The surface covered by this nanobody on TusA, a sulfurtransferase from Alphaproteobacteria, is mostly helical, with a few loop residues alongside. It mixes hydrophobic side chains with charged ones.

Target sequence: MTVATVLDLEGLKCPLPVLKTRKALEKIAPGGVLEVRCTDPMSVIDIPHLCHETGHALEGHQRDGAVHVFTIRHR

Starting nanobody: QVQLVESGGALVQPGGSLRLSCAASGFKVSDSNMRWYRQAPGKEREWVAGIDSKGGDTKYEDSVKGRFTISRDDARNTVYLQMNSLKPEDTAVYYCAKDNLRYGEPYPMYWGQGTQVTVSS

Predicted starting complex, target first:
């Protein structure tokens, strides 16, 4: 099983989570997986929109307590 | 070219209400996540509220939840912030903002000029 790259953005506030996620996706090869951990409420809107605008696949969104965990596949 | 113009800022008493407007040009507000920020004197600009491109989902910073409402009028290409139960700590310059998340673009936020809200007795 391929281990996803983990991007820990807990505590960061809008717009930093979406901007750092975009930058991290630029470093990942096509087919690679990024796990994004964030606590910013706007990220629930921004991360899916980023995936839509860039064409990357949002494969999951789950909660780990107060933390939103997004799973994104680079296409 | 993208342009955002905020208006509606005023001096109000604590407990009062105020509605801010953000007139957008150069893009459709229905194609972007739109957001409001504020900056109090001596403080960093902080996010206040956001609305998704589809217009159905809204998010708020904890200190304004239940008091502020972000909304959008697509026909007028305008975003609003309804502010109720205003407190002195809401005093700030309020900015409307749009992101550009497309691949390959250096990212800046597009900002308006801001509108001053002052809450004092």
């Amino acid at each position: 099983m391929t281990v996803a790259t983990v991007l820990d953005l807990e505590g960061l506030k809008c717009p930093l989570p979406v901007l750092k996620t975009r930058k991290a996706l630029e470093k990942i090869a096509p087919g690679g997986v990024l796990e994004v951990r964030c606590t910013d409420p706007m990220s629930v809107i921004d991360i899916p929109h980023l995936c839509h605008e860039t064409g990357h696949a949002l494969e999951g969104h789950q909660r780990d307590g107060a933390v939103h965990v997004f799973t994104i596949r680079h296409r | 070219q993208v342009q955002l113009v905020e208006s509606g800022g005023a001096l109000v008493q604590p407990g009062g209400s105020l509605r801010l407007s953000c007139a957008a040009s150069g893009f459709k507000v229905s194609d972007s996540n739109m957001r409001w920020y504020r900056q109090a004197p001596g403080k960093e600009r902080e996010w206040v509220a956001g609305i998704d491109s589809k217009g159905g989902d809204t998010k708020y910073e904890d200190s304004v939840k239940g008091r502020f409402t972000i909304s959008r009028d697509d026909a007028r290409n305008t975003v609003y912030l309804q502010m109720n139960s205003l407190k002195p700590e809401d005093t700030a310059v309020y900015y409307c903002a749009k992101d550009n998340l497309r691949y390959g673009e250096p990212y800046p936020m597009y900002w308006g000029q801001g509108t001053q809200v002052t809450v004092s007795s």

All structures and outcomes here are computed predictions, not measurements. Numbering runs sequentially along each chain rather than by an antibody scheme.

At the start, the binder's framework residues Tyr37 and Trp47 lie against target Cys14, CDR1 reaches target Asp46, CDR2 gathers around target Ile45, and the CDR3 backbone hydrogen-bonds to target Arg22. Each design is built on and compared with the template, the best design so far.

What does S32K/Y103R do? Computed binding goes up, and this becomes the template. In CDR1, Ser32 only grazed target His49, whereas the longer, positive lysine forms a salt bridge with target Glu53. In CDR3, Tyr103 had no lasting partner, but arginine hydrogen-bonds to the target's Thr54 backbone and His56. Either replacement could account for the gain.

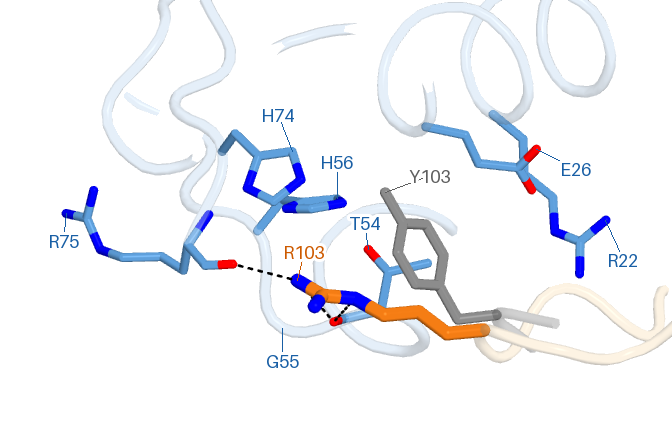
Y103R near target Thr54 and His56, with the old side chain gray, the new one orange and target residues blue. Here and below, any dashes link polar atoms that lie close in one sampled model; the text follows the consensus of the predictions, so the two can differ.

How does L101W/P108Y fare in CDR3? It comes out far behind in the prediction, with no reliable placement on the target. Binder Leu101 rested against target Arg22 and Leu50, and binder Pro108 against target Leu19. The larger rings may not fit those spaces together.

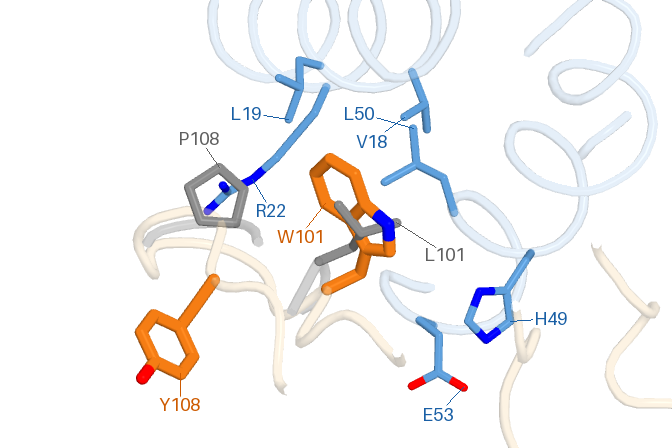
L101W/P108Y beside target Leu19, Arg22 and Leu50.

What about I51N/R103I? The pair is expected to hurt badly, and its binding position is uncertain. Isoleucine cannot make binder Arg103's side-chain hydrogen bonds. CDR2's Ile51 hardly met the target, so any harm there may involve the nanobody's own fold.

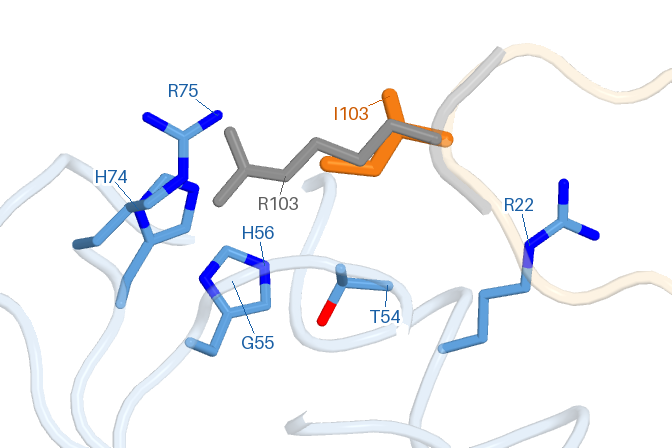
R103I near target Thr54 and His56.

Does D31K/N100W change things? Computed binding goes down sharply, and no clear complex emerges. CDR1's Asp31 only skimmed target His49 and Glu53, as CDR3's Asn100 did target Arg22, so the old contacts do not explain the loss.

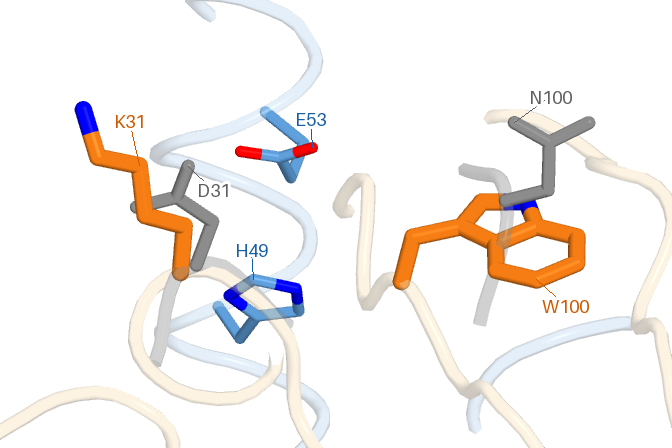
D31K/N100W laid onto the template's pose, near target His49 and Glu53.

Where does S53G/L101Y/R102K land? It comes out far behind in the prediction, without a dependable pose. Binder Ser53 had little contact, but binder Arg102 formed a salt bridge with target Glu53. Tyrosine at 101 may also bring its hydroxyl into an unsuitably hydrophobic spot by target Leu50.

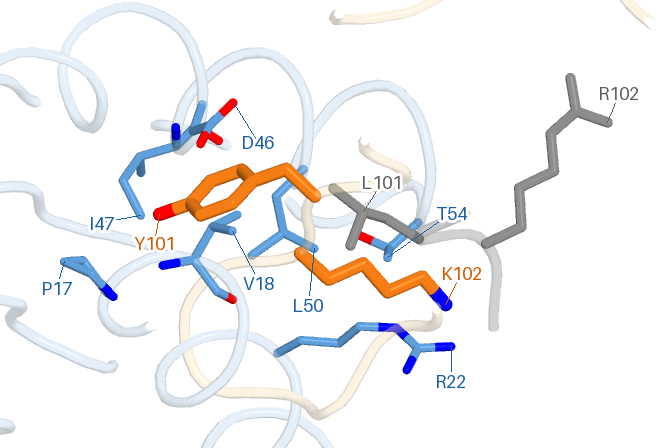
L101Y/R102K laid onto the template's pose, near target Val18, Arg22 and Leu50.

And L101Y/R102K/G104Y? Computed binding goes down steeply, again with no settled pose. Binder Gly104 only brushed target Arg22. Suspicion falls on the two replacements shared with the previous design, though neither is tested alone.

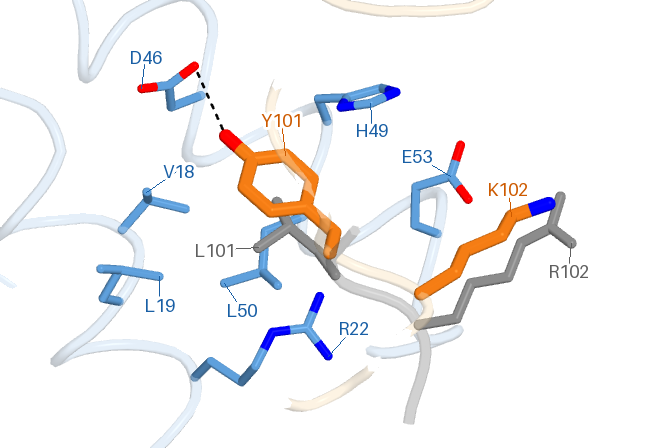
L101Y/R102K beside target Arg22, Leu50 and Glu53.

What follows from G50S/R103H? It is expected to hurt greatly, leaving the docking unresolved. Histidine may be too short for binder Arg103's hydrogen bonds, and serine adds bulk where CDR2's Gly50 lightly met target Met42 and Ile45.

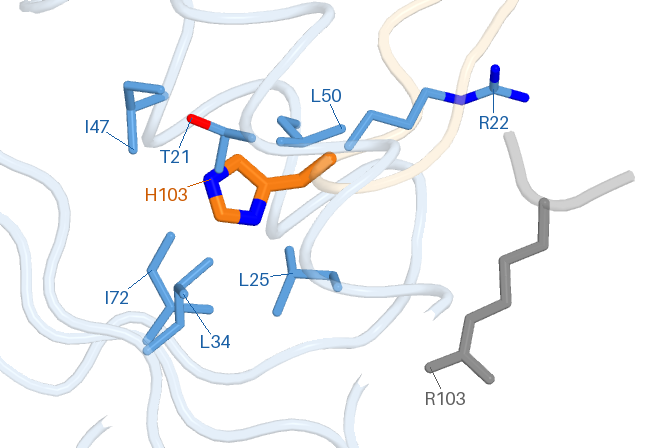
R103H laid onto the template's pose, near target Arg22, Leu25 and Leu50.

How does N100D/G104E compare? It comes out behind in the prediction. Both original CDR3 residues grazed target Arg22, yet neither new acid forms a salt bridge with it. Binder Asp99 loses its hydrogen bond to target His49, and binder Leu101 trades packing against target Arg22 for Val18, suggesting an unfavorable shift of the loop.

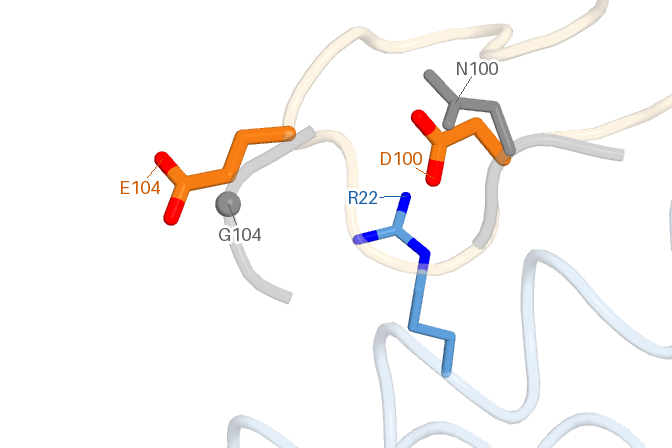
N100D/G104E near target Arg22, with the old binder laid onto the new pose.

What happens with R103Q/G104W? Computed binding goes down. Neither new side chain finds a steady partner, binder Arg103's bonds to target Thr54 and His56 disappear, and binder Glu105 loses a backbone hydrogen bond to target Arg22. Those losses plausibly explain the drop.

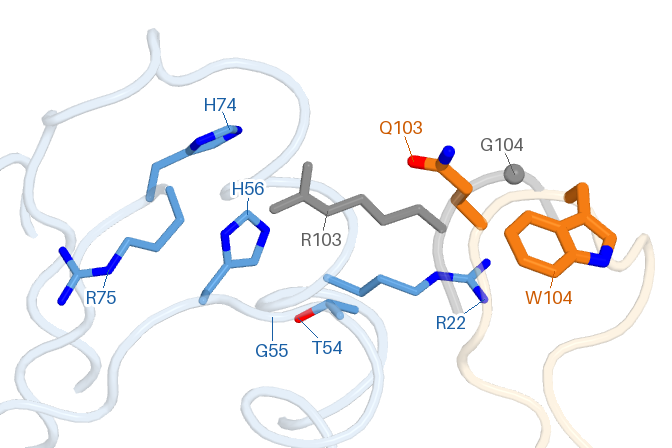
R103Q/G104W near target Arg22, Thr54 and His56.

What does G50E/D52R/S53I do in CDR2? It is expected to hurt severely, and the binder cannot be placed with confidence. Binder Asp52 lay against target Ile45, while the other two positions made only faint contact. Enlarging all three may crowd this patch.

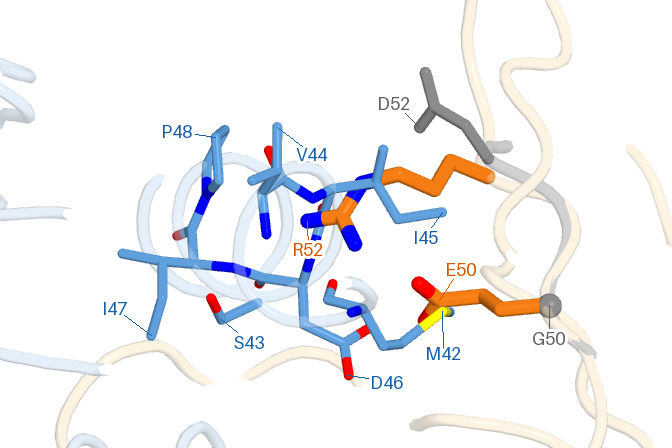
G50E/D52R laid onto the template's pose, near target Met42, Ile45 and Asp46.

How about L101F/R102K? It comes out ahead in the prediction and becomes the template. Binder Phe101 keeps leucine's backbone hydrogen bond to target Arg22 and its contact with target Leu50, while spreading onto the target's Val18, Asp46, His49 and Glu53. Binder Lys102 still touches target Glu53, without the salt bridge. Phenylalanine may fill this patch without tyrosine's hydroxyl or tryptophan's bulk, although no design isolates it.

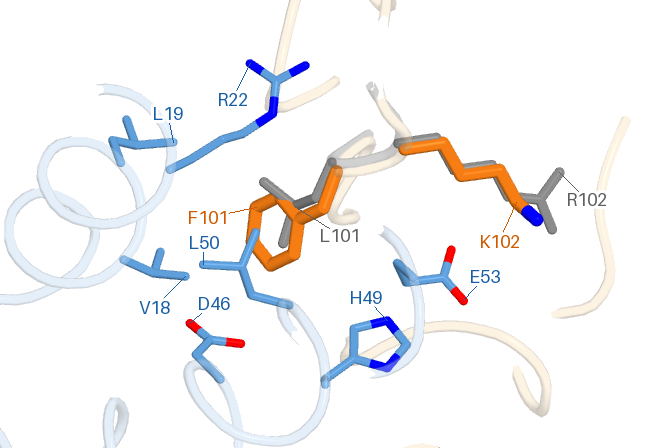
L101F/R102K among target Val18, Arg22, His49, Leu50 and Glu53.

What is the effect of D52N/K102G? Computed binding goes down a long way. Binder Asn52 retains the contact with target Ile45, but Gly102 gives up lysine's packing against target Glu53 and its backbone hydrogen bond to target Arg22. Glycine may also make CDR3 too flexible.

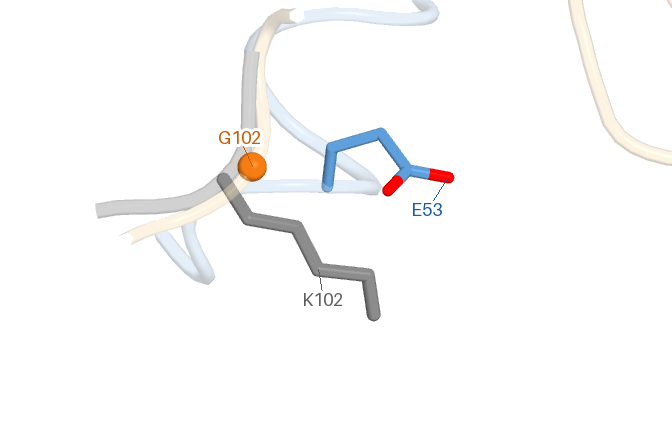
K102G beside target Glu53.

Where does N33G/I51F stand? It comes out far behind in the prediction, with no trustworthy pose. CDR1's Asn33 hydrogen-bonded to the target's Ile45 backbone and Asp46 and leaned on its His49. Glycine has no side chain for that work, though a ring at binder position 51 may also contribute.

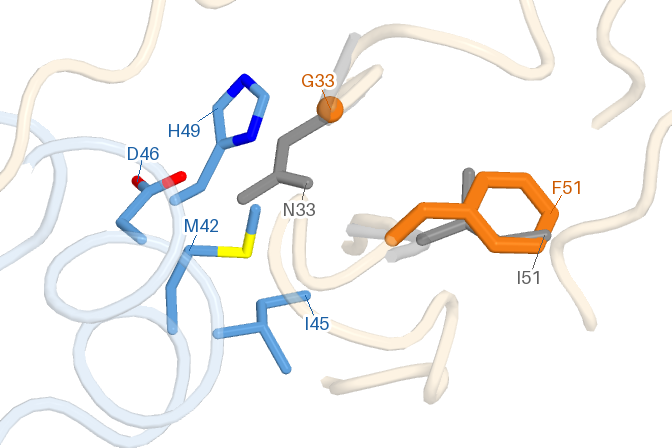
N33G/I51F laid onto the template's pose, near target Ile45, Asp46 and His49.

What comes of K59M/F101R? The pair is expected to hurt badly, and no convincing arrangement appears. CDR2's Lys59 stretched across target Pro41, Met42, Val44 and Ile45. Methionine might manage similar packing, so the likelier problem is a charge replacing the ring beside target Val18 and Leu50.

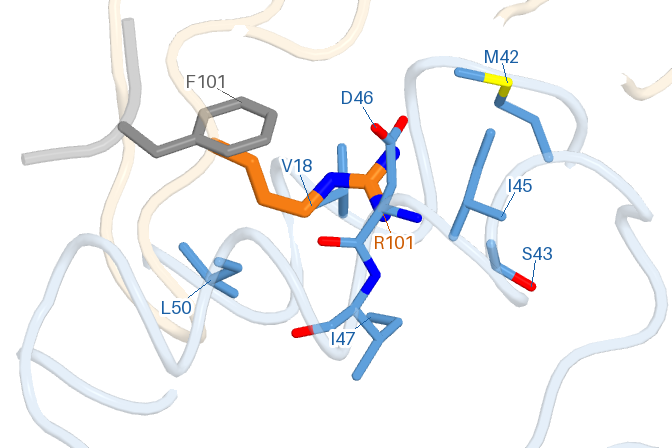
F101R laid onto the template's pose, near target Val18, Asp46 and Leu50.

And R35G/I51Y/K102N? Computed binding goes down sharply, with the placement in doubt. Glycine removes the CDR1 side chain that paired with target Asp46 and touched target Met42. That is a plausible cause, but it cannot be separated from the other two replacements.

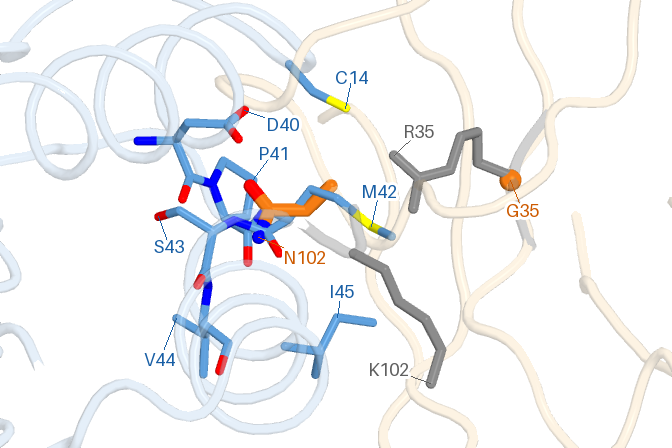
R35G/K102N laid onto the template's pose, near target Cys14, Met42 and Ile45.

How does D99I/G104K/P108S fare? It is expected to help, and all three replacements are kept. Binder Ile99 gives up aspartate's hydrogen bond to target His49, but removes a negative charge near target Glu53. Binder Ser108 exchanges proline's contact with target Leu19 for a hydrogen bond to target Arg22. That arginine also gains a salt bridge from binder Glu105, while binder Lys104 only grazes it. These changes may outweigh the contacts that binder Lys102 and Arg103 lose.

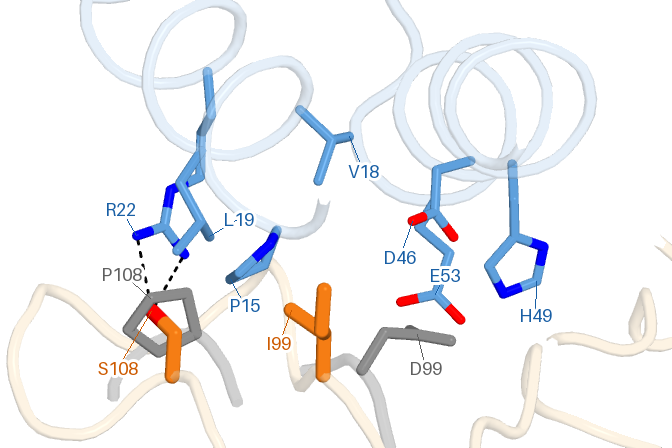
D99I/P108S near target Leu19, Arg22, His49 and Glu53.

What does I99Q/K102N bring? It comes out far behind in the prediction, lacking a reliable pose. Binder Ile99 and Lys102 made only light contacts, so these offer little explanation. The shape of CDR3 may be affected.

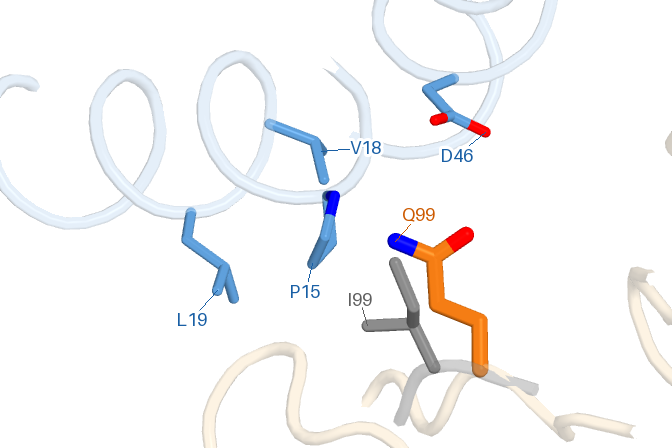
I99Q near target Pro15, Val18, Leu19 and Asp46.

The best design overall carries S32K/D99I/L101F/R102K/Y103R/G104K/P108S and comes out far ahead of the start in the prediction, with a confidently modelled interface.

Final sequence: QVQLVESGGALVQPGGSLRLSCAASGFKVSDKNMRWYRQAPGKEREWVAGIDSKGGDTKYEDSVKGRFTISRDDARNTVYLQMNSLKPEDTAVYYCAKINFKRKEPYSMYWGQGTQVTVSS

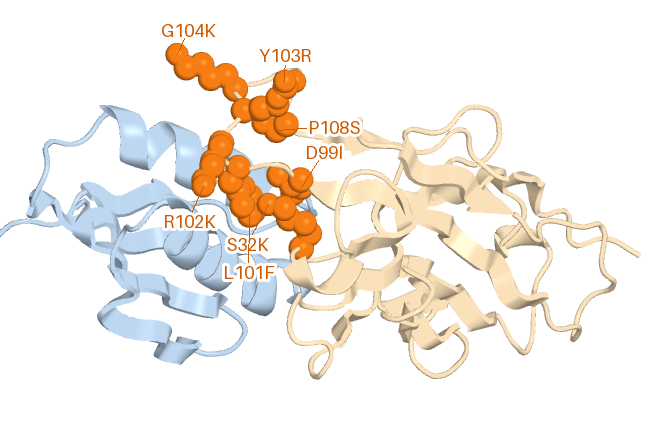
The whole final complex, with the target pale blue, the binder pale orange and side chains that differ from the start as orange spheres.

The predictions favor a binder that keeps its original footing: aromatic Tyr37 and Trp47 around target Cys14, polar Asn33 and positive Arg35 at target Asp46, and CDR2 with its long Lys59 along target Ile45. They also favor a positive side chain at binder position 32 facing target Glu53, and phenylalanine at 101 over target Val18 and Leu50. Target Arg22 is best met by backbone hydrogen bonds from binder positions 101 and 103, an acid at 105 and a small hydroxyl at 108.

Because the replacements came in groups, the cautions are tentative. In the binder, the predictions argue against glycine at 33, 35 or 102, extra bulk at 50 to 53, tyrosine, tryptophan or arginine at 101, and giving up arginine at 103.